# Designing a minibinder for the leucine-responsive regulatory protein

The target is the leucine-responsive regulatory protein from Actinomycetes.

Target sequence: MELDELDRAILRELQKDARRTNRDLAAAVGVAPSTSLERVRSLRERGVLRGYRAEVDLEAIGRGIQAMISVRIRPPSRRNIEAFREWAARLPDTVGVFVTSGNKDFLLHVAVPDTDGLYAFVIDRLTERPEVADVETSVVYEHVRAPAIEPVRPPRPHTGDRGRGSRPG

Starting binder: NPLDETAAEYMSLLGEAARMVANREKTDFADFQALNRRFMKVNRRYFRIVKRLREELPAGESGLSYDELVEKIAREVAALEAAEAQ

Backbone model:
Amino acid sequence: MELDELDRAILRELQKDARRTNRDLAAAVGVAPSTSLERVRSLRERGVLRGYRAEVDLEAIGRGIQAMISVRIRPPSRRNIEAFREWAARLPDTVGVFVTSGNKDFLLHVAVPDTDGLYAFVIDRLTERPEVADVETSVVYEHVRAPAIEPVRPPRPHTGDRGRGSRPG
Amino acid sequence: NPLDETAAEYMSLLGEAARMVANREKTDFADFQALNRRFMKVNRRYFRIVKRLREELPAGESGLSYDELVEKIAREVAALEAAEAQ
């Protein structure tokens, strides 16, 4: 996955504001509009730019209580893991699902309206699943999201000194 | 009974945690950490009791009353917690 400096600048600007026009994007990164348009298309075709989403304030939409729920699956068979993943991901209160390993198999991020909502999720819904053996629930105090994620930089090759194979980036 | 007592503690701790989050600017984070640790323990205990009750109650096998089954399960969960602490 090779990203040049223009790709990086475009990704940075789109993460800040995906609704800007192509003309404004091009001006922000210092290229012609046809160039930025082609690069955005290339980033999408390569799968680097996966899409656009609105970011909402969960409290403002009535989901003021968030929790992280660690879930142990028993037995931790492929069938049980896949079934639980699909089931949990479809629940209206589920913000995200992480499949992990170690002492727990899942980490769920949920957002509910109030204390009764969290009770219903953890106590009512999760106990429905025969494969759910144990949970640990932590109330989220604060969730801070990075405004933009920078791609990693590959090591800079030395000009004229590289007679050997290239390094992966 | 132990189920009702644990449910009451669950809801009380959760309500307190929710209030601390809503008033983060006035909350000592160490107080939130301590409360959340208590909530995590109570949540795990209550989940275990309810989970076993849901598994055993529909079977109708024991001959125990509802209250007797709840007491039995609560004792078993307490014993499990004691063993885990060792």

All structures here are computer models, and every effect on binding is predicted from them rather than measured.

## Mutant 1

Problem: The starting binder is our first parent, the best design so far. How does L14->S + N36->F + F47->L affect its predicted favourability of binding?

Solution: It drops sharply. In the parent, L14 packs against target T115 and L118, N36 hydrogen-bonds to target S138 and the V139 backbone, and F47 nestles among target L126, T127, V132, D134 and V135. The mutant cannot be placed reliably, and the three effects cannot be separated here.

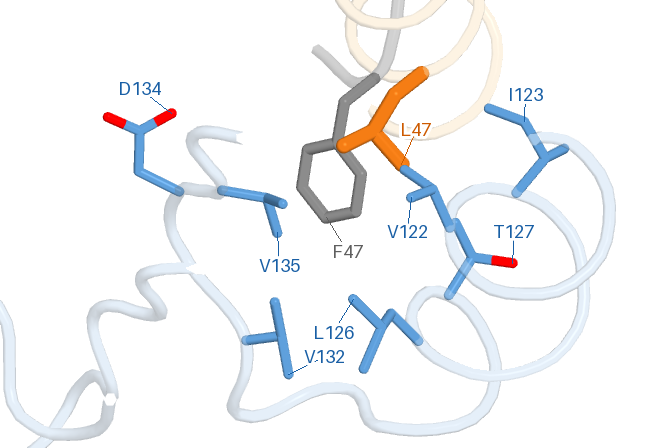
F47->L near target L126, V132 and V135, with the old side chain gray, the new one orange and target residues blue. In every panel, a dashed line is a polar contact in that particular model; the text follows the consensus of the predictions, so the two can differ.

## Mutant 2

Problem: What is your call on F47->L alone: keep, cut or indifferent?

Solution: Cut; predicted binding is far worse. Again no dependable complex emerges. Leucine is hydrophobic too, but probably cannot fill the space that the aromatic ring occupies between the target's helix and strand.

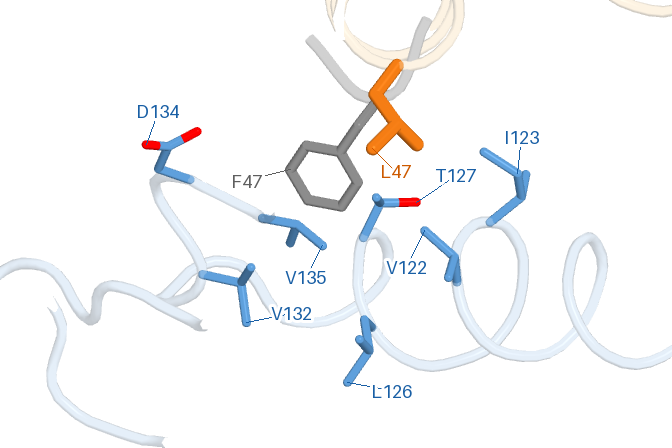
F47->L beside target L126, T127, V132 and V135.

## Mutant 3

Problem: Say we put K51->L into the binder. Gain, loss or no real change?

Solution: A large predicted loss. Lysine hydrogen-bonds to the target backbone at R129 and V132. Leucine still touches target T127 and reaches D134, but its side chain cannot donate those bonds, which likely anchor the binder's second helix to this target loop.

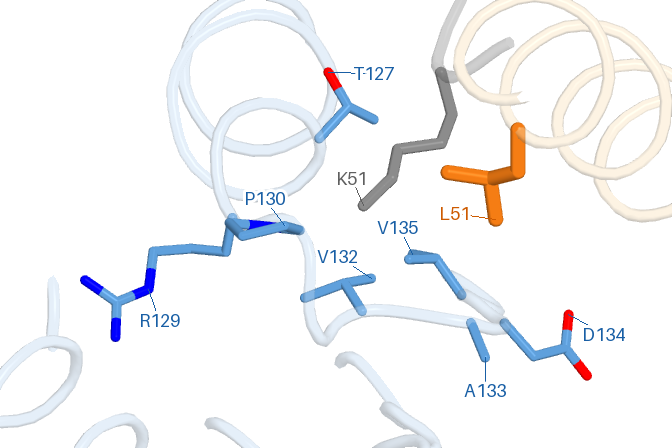
K51->L with target T127, R129, V132 and D134.

## Mutant 4

Problem: How would you characterise the outcome of Y10->I + M40->S?

Solution: Predicted binding is badly impaired. In the binder's first helix, I10 keeps tyrosine's contact with target Y119 but loses I123. Binder S40 trades packing against target S138 for a hydrogen bond to the T137 backbone. Reduced packing at either site could be responsible.

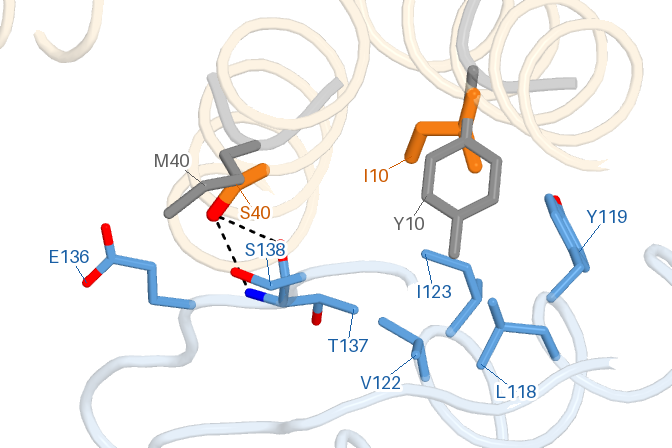
Y10->I + M40->S with target Y119, I123, T137 and S138.

## Mutant 5

Problem: Does R54->K make binding more favourable, less favourable or neither?

Solution: Much less favourable, by prediction. Arginine rests against target T127, whereas lysine bonds to the target's R129 and V132 backbone, the parent's site for K51. Binder F32, N36 and F39 lose contacts with target V139, suggesting that the binder shifts despite its unchanged charge.

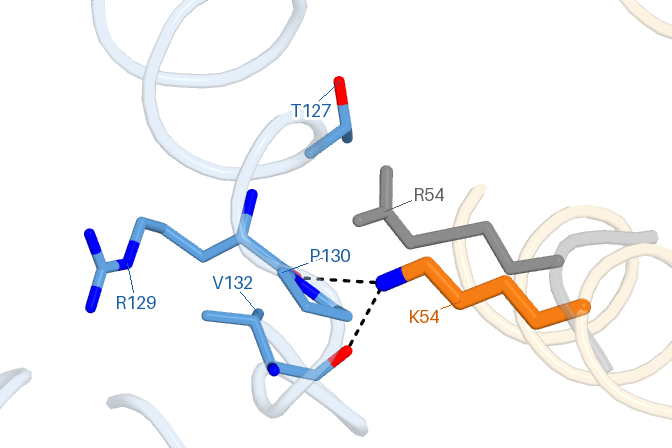
R54->K near target T127, R129 and V132, with the old binder overlaid on the new pose.

## Mutant 6

Problem: Keep, cut or indifferent: where does R54->H belong?

Solution: Keep; predicted binding improves, and this becomes the parent. Histidine replaces packing against target T127 with a hydrogen bond, and binder N43 gains a bond to the target's T137 backbone. These polar contacts may explain the gain.

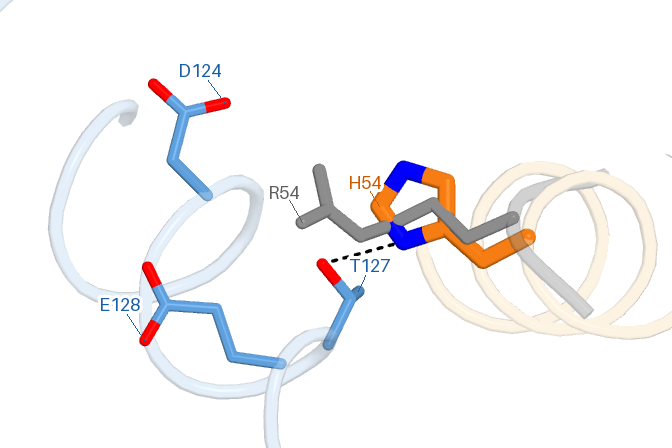
R54->H beside target D124, T127 and E128.

## Mutant 7

Problem: Suppose the binder carries M40->F + N43->I. Gain, loss or no real change?

Solution: A heavy loss is predicted. Binder position 40 moves its contact from target S138 to E136. Binder I43 still touches target T137 but cannot make asparagine's hydrogen bonds to it. Leaving that strand's polar groups unpaired may be costly, though neither substitution is tested alone.

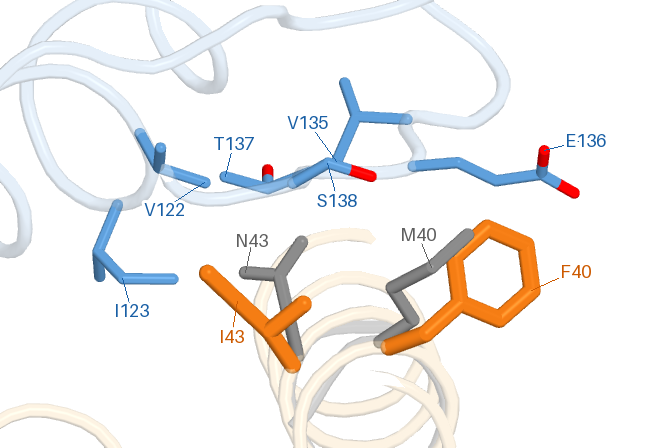
M40->F + N43->I with target E136, T137 and S138.

## Mutant 8

Problem: How would you describe binding after R44->K?

Solution: Essentially unchanged in the prediction, so the parent stays. Lysine preserves arginine's salt bridges to target D134 and E136, although it lies near the like charge of target K104.

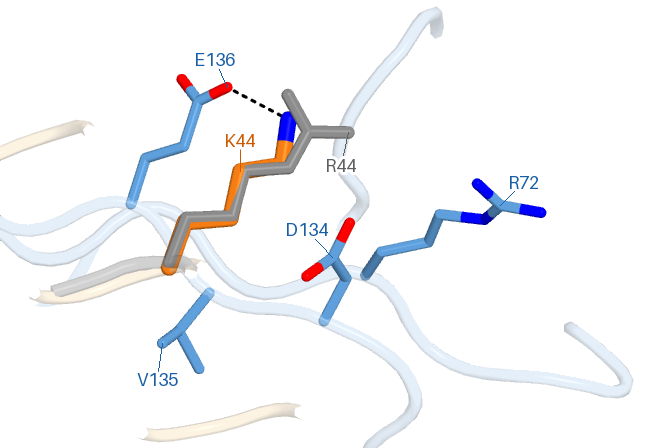
R44->K beside target D134 and E136.

## Mutant 9

Problem: How is the favourability of binding affected by Y46->D?

Solution: It is predicted to fall steeply. Tyrosine, in the binder's second helix, hydrogen-bonds to target Y119 and lies against Y119 and I123. The short, charged aspartate makes no lasting contact, presumably leaving this hydrophobic patch less covered.

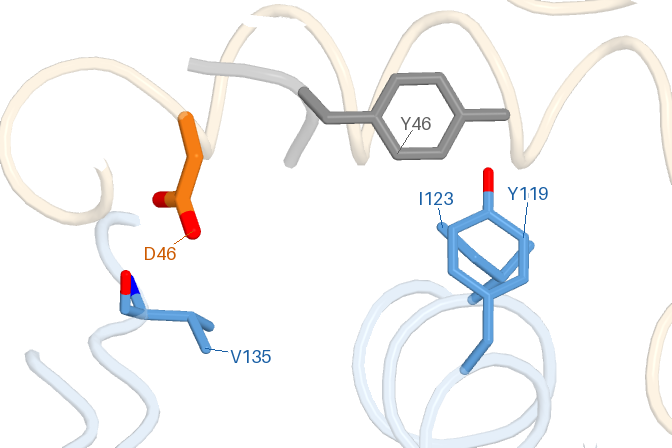
Y46->D near target Y119 and I123.

## Mutant 10

Problem: What is your call on M11->R + L14->M + F47->V: keep, cut or indifferent?

Solution: Cut; modelled binding worsens greatly. Binder R11 exchanges contact with target T115 for a salt bridge to D116, and binder M14 adds contact with target Y119. Binder V47, however, retains only target T127 and V135. Given mutant 2, the missing ring is a plausible but unproven cause.

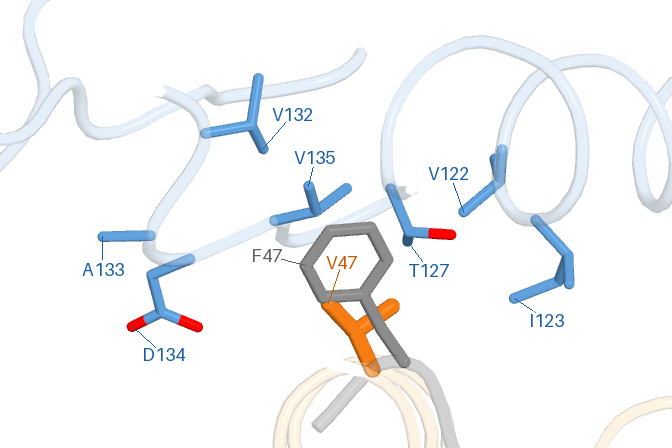
F47->V with target T127, V132, D134 and V135.

## Mutant 11

Problem: Say we introduce R44->S. Gain, loss or no real change?

Solution: No real change is predicted, and the parent stands. Serine gives up the salt bridges to target D134 and E136 and only grazes V135. Those bridges may contribute little, as often happens when water competes for charged groups.

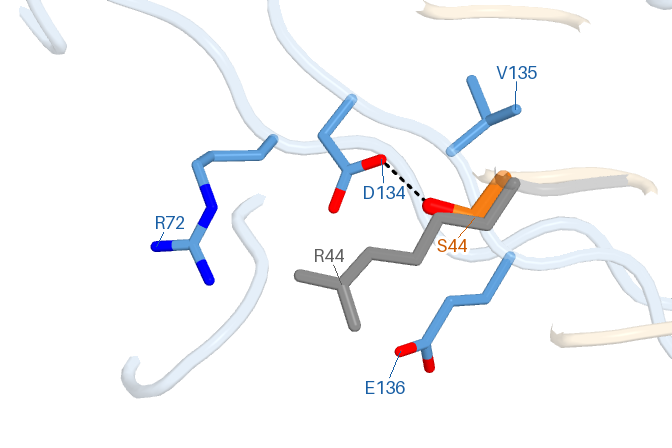
R44->S near target D134, V135 and E136.

## Mutant 12

Problem: How would you characterise the outcome of V50->S?

Solution: Predicted binding is impaired. Valine sits against I123 and T127 on the target helix, while the smaller, polar serine merely brushes I123. Lost hydrophobic contact probably accounts for the cost in this parent.

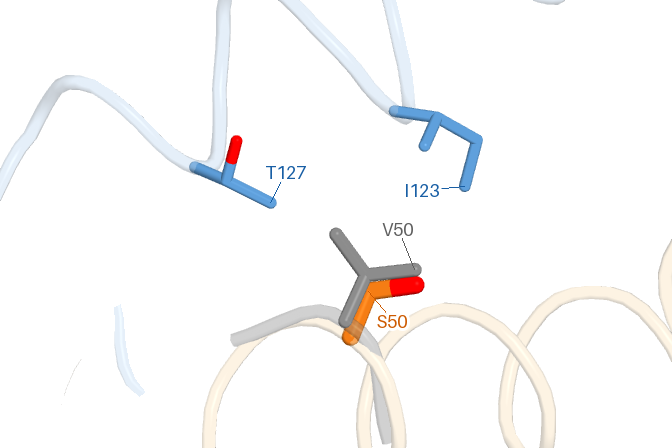
V50->S beside target I123 and T127.

## Mutant 13

Problem: What does Y10->N + R44->K + H54->R do to the favourability of binding?

Solution: It rises in the prediction, making this the parent. Binder N10 loses most of tyrosine's packing, K44 keeps the salt bridges, and the restored R54 both touches and hydrogen-bonds to target T127. Binder K51 gains a bond to the target's P130 backbone. R44->K alone is neutral, but the contacts do not settle which change helps.

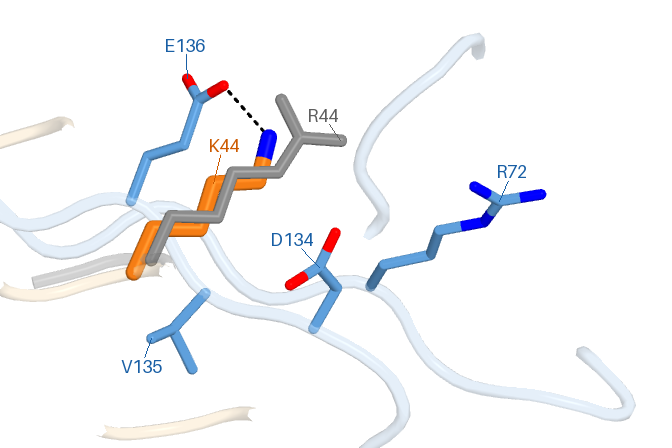
R44->K with target R72, D134 and E136.

## Mutant 14

Problem: Is T27->V one to keep, cut or treat with indifference?

Solution: Cut; computed binding worsens. Either side chain in this binder loop only skims target Y141. Nearby, binder R24 loses a hydrogen bond to the Y141 backbone, so the effect may act through the loop's shape.

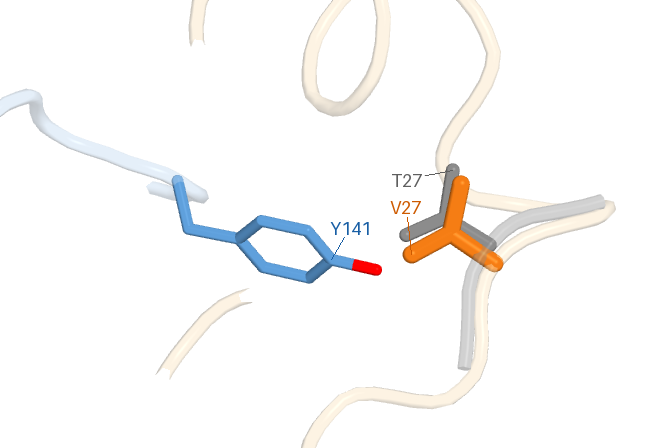
T27->V near target Y141.

## Mutant 15

Problem: Suppose we build in A18->L + F39->N + F47->W. Gain, loss or no real change?

Solution: A large predicted loss. In the parent, A18 meets target I65, F39 covers target T137 and V139, and F47 sits between target helix and strand. Crowding at binder positions 18 and 47, or lost packing at 39, could matter, but the mutant's placement is too uncertain to tell.

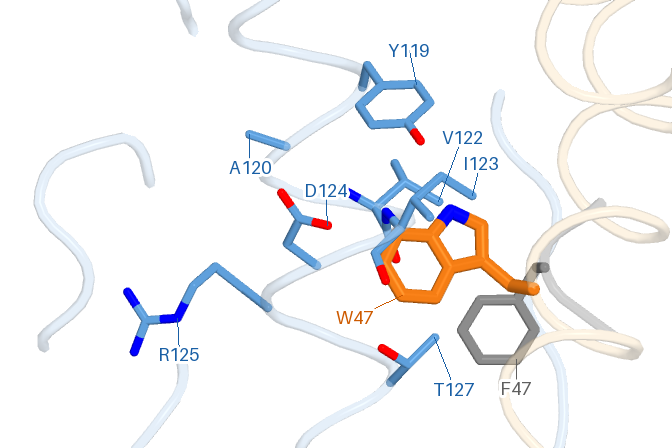
F47->W near target V122, I123 and T127, with the mutant overlaid on the parent's pose.

## Mutant 16

Problem: How would you characterise Y46->D in the current parent?

Solution: Predicted binding is severely impaired. The ring that lies against target Y119 and I123 is gone, and no trustworthy bound arrangement is found. Lost packing is again a possible reason.

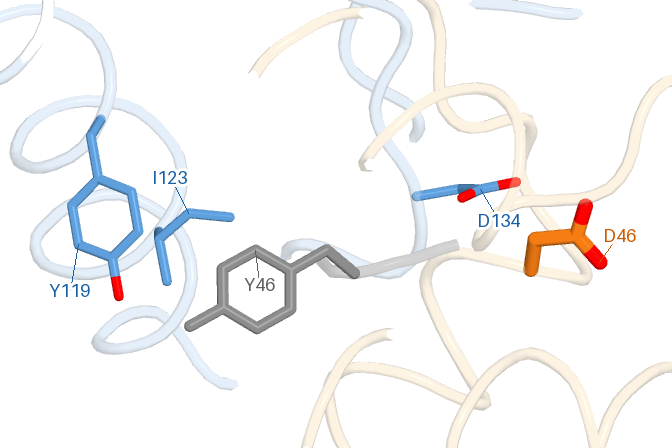
Y46->D near target Y119 and I123, with the mutant overlaid on the parent's pose.

## Mutant 17

Problem: How is the favourability of binding affected by Y46->D + V50->S?

Solution: It is predicted to go up, and both substitutions are kept. Binder D46 now hydrogen-bonds to target Y119 and contacts Y119 and I123, as tyrosine does in the parent, while binder S50 only grazes target I123 and T127. Binder N10 and R54 gain packing against target Y119 and E128 respectively, and binder K44 loses its bridge to target D134.

Alone, Y46->D hurts this same parent, and V50->S hurts an earlier one. Perhaps serine, one helical turn away, lets aspartate settle against the target, but the contacts do not establish why the pair works.

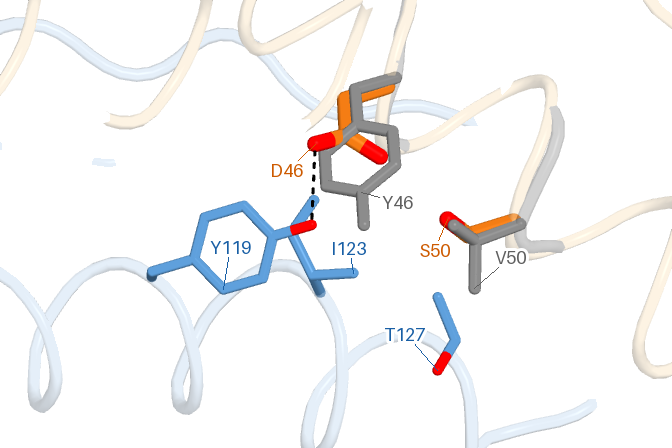
Y46->D + V50->S with target Y119, I123 and T127.

## What this target wants

Mutant 17 is the best design overall, with far better predicted binding than the start. It carries Y10->N + R44->K + Y46->D + V50->S.

Final binder: NPLDETAAENMSLLGEAARMVANREKTDFADFQALNRRFMKVNKRDFRISKRLREELPAGESGLSYDELVEKIAREVAALEAAEAQ

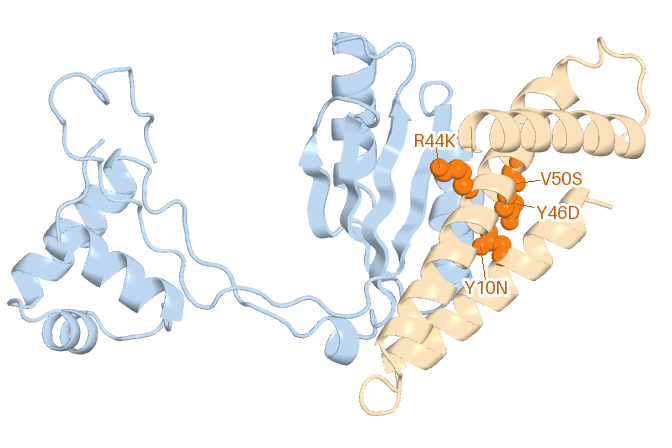
The final complex, with the target pale blue, the binder pale orange and side chains that differ from the start as orange spheres.

The predictions favour phenylalanine at binder position 47, against target L126, V132 and V135, and lysine at 51, bonding to the target's loop backbone. At binder position 54, they favour arginine or histidine engaging target T127.

Along the target's T137 to Y141 stretch, the best design retains hydrogen bonds from binder R24, N36 and N43 and aromatic packing from F29, F32 and F39. Binder M11, L14 and A18 add hydrophobic contacts from the first helix. None of these is changed alone, so their individual importance is less certain. Binder position 44 is tolerant, accepting arginine, lysine or serine.

The predictions argue against leucine at binder position 47 or 51, lysine at 54 and valine at 27. Facing target Y119 and I123, they favour treating binder positions 46 and 50 as a pair: tyrosine with valine or, better, aspartate with serine, avoiding either substitution alone.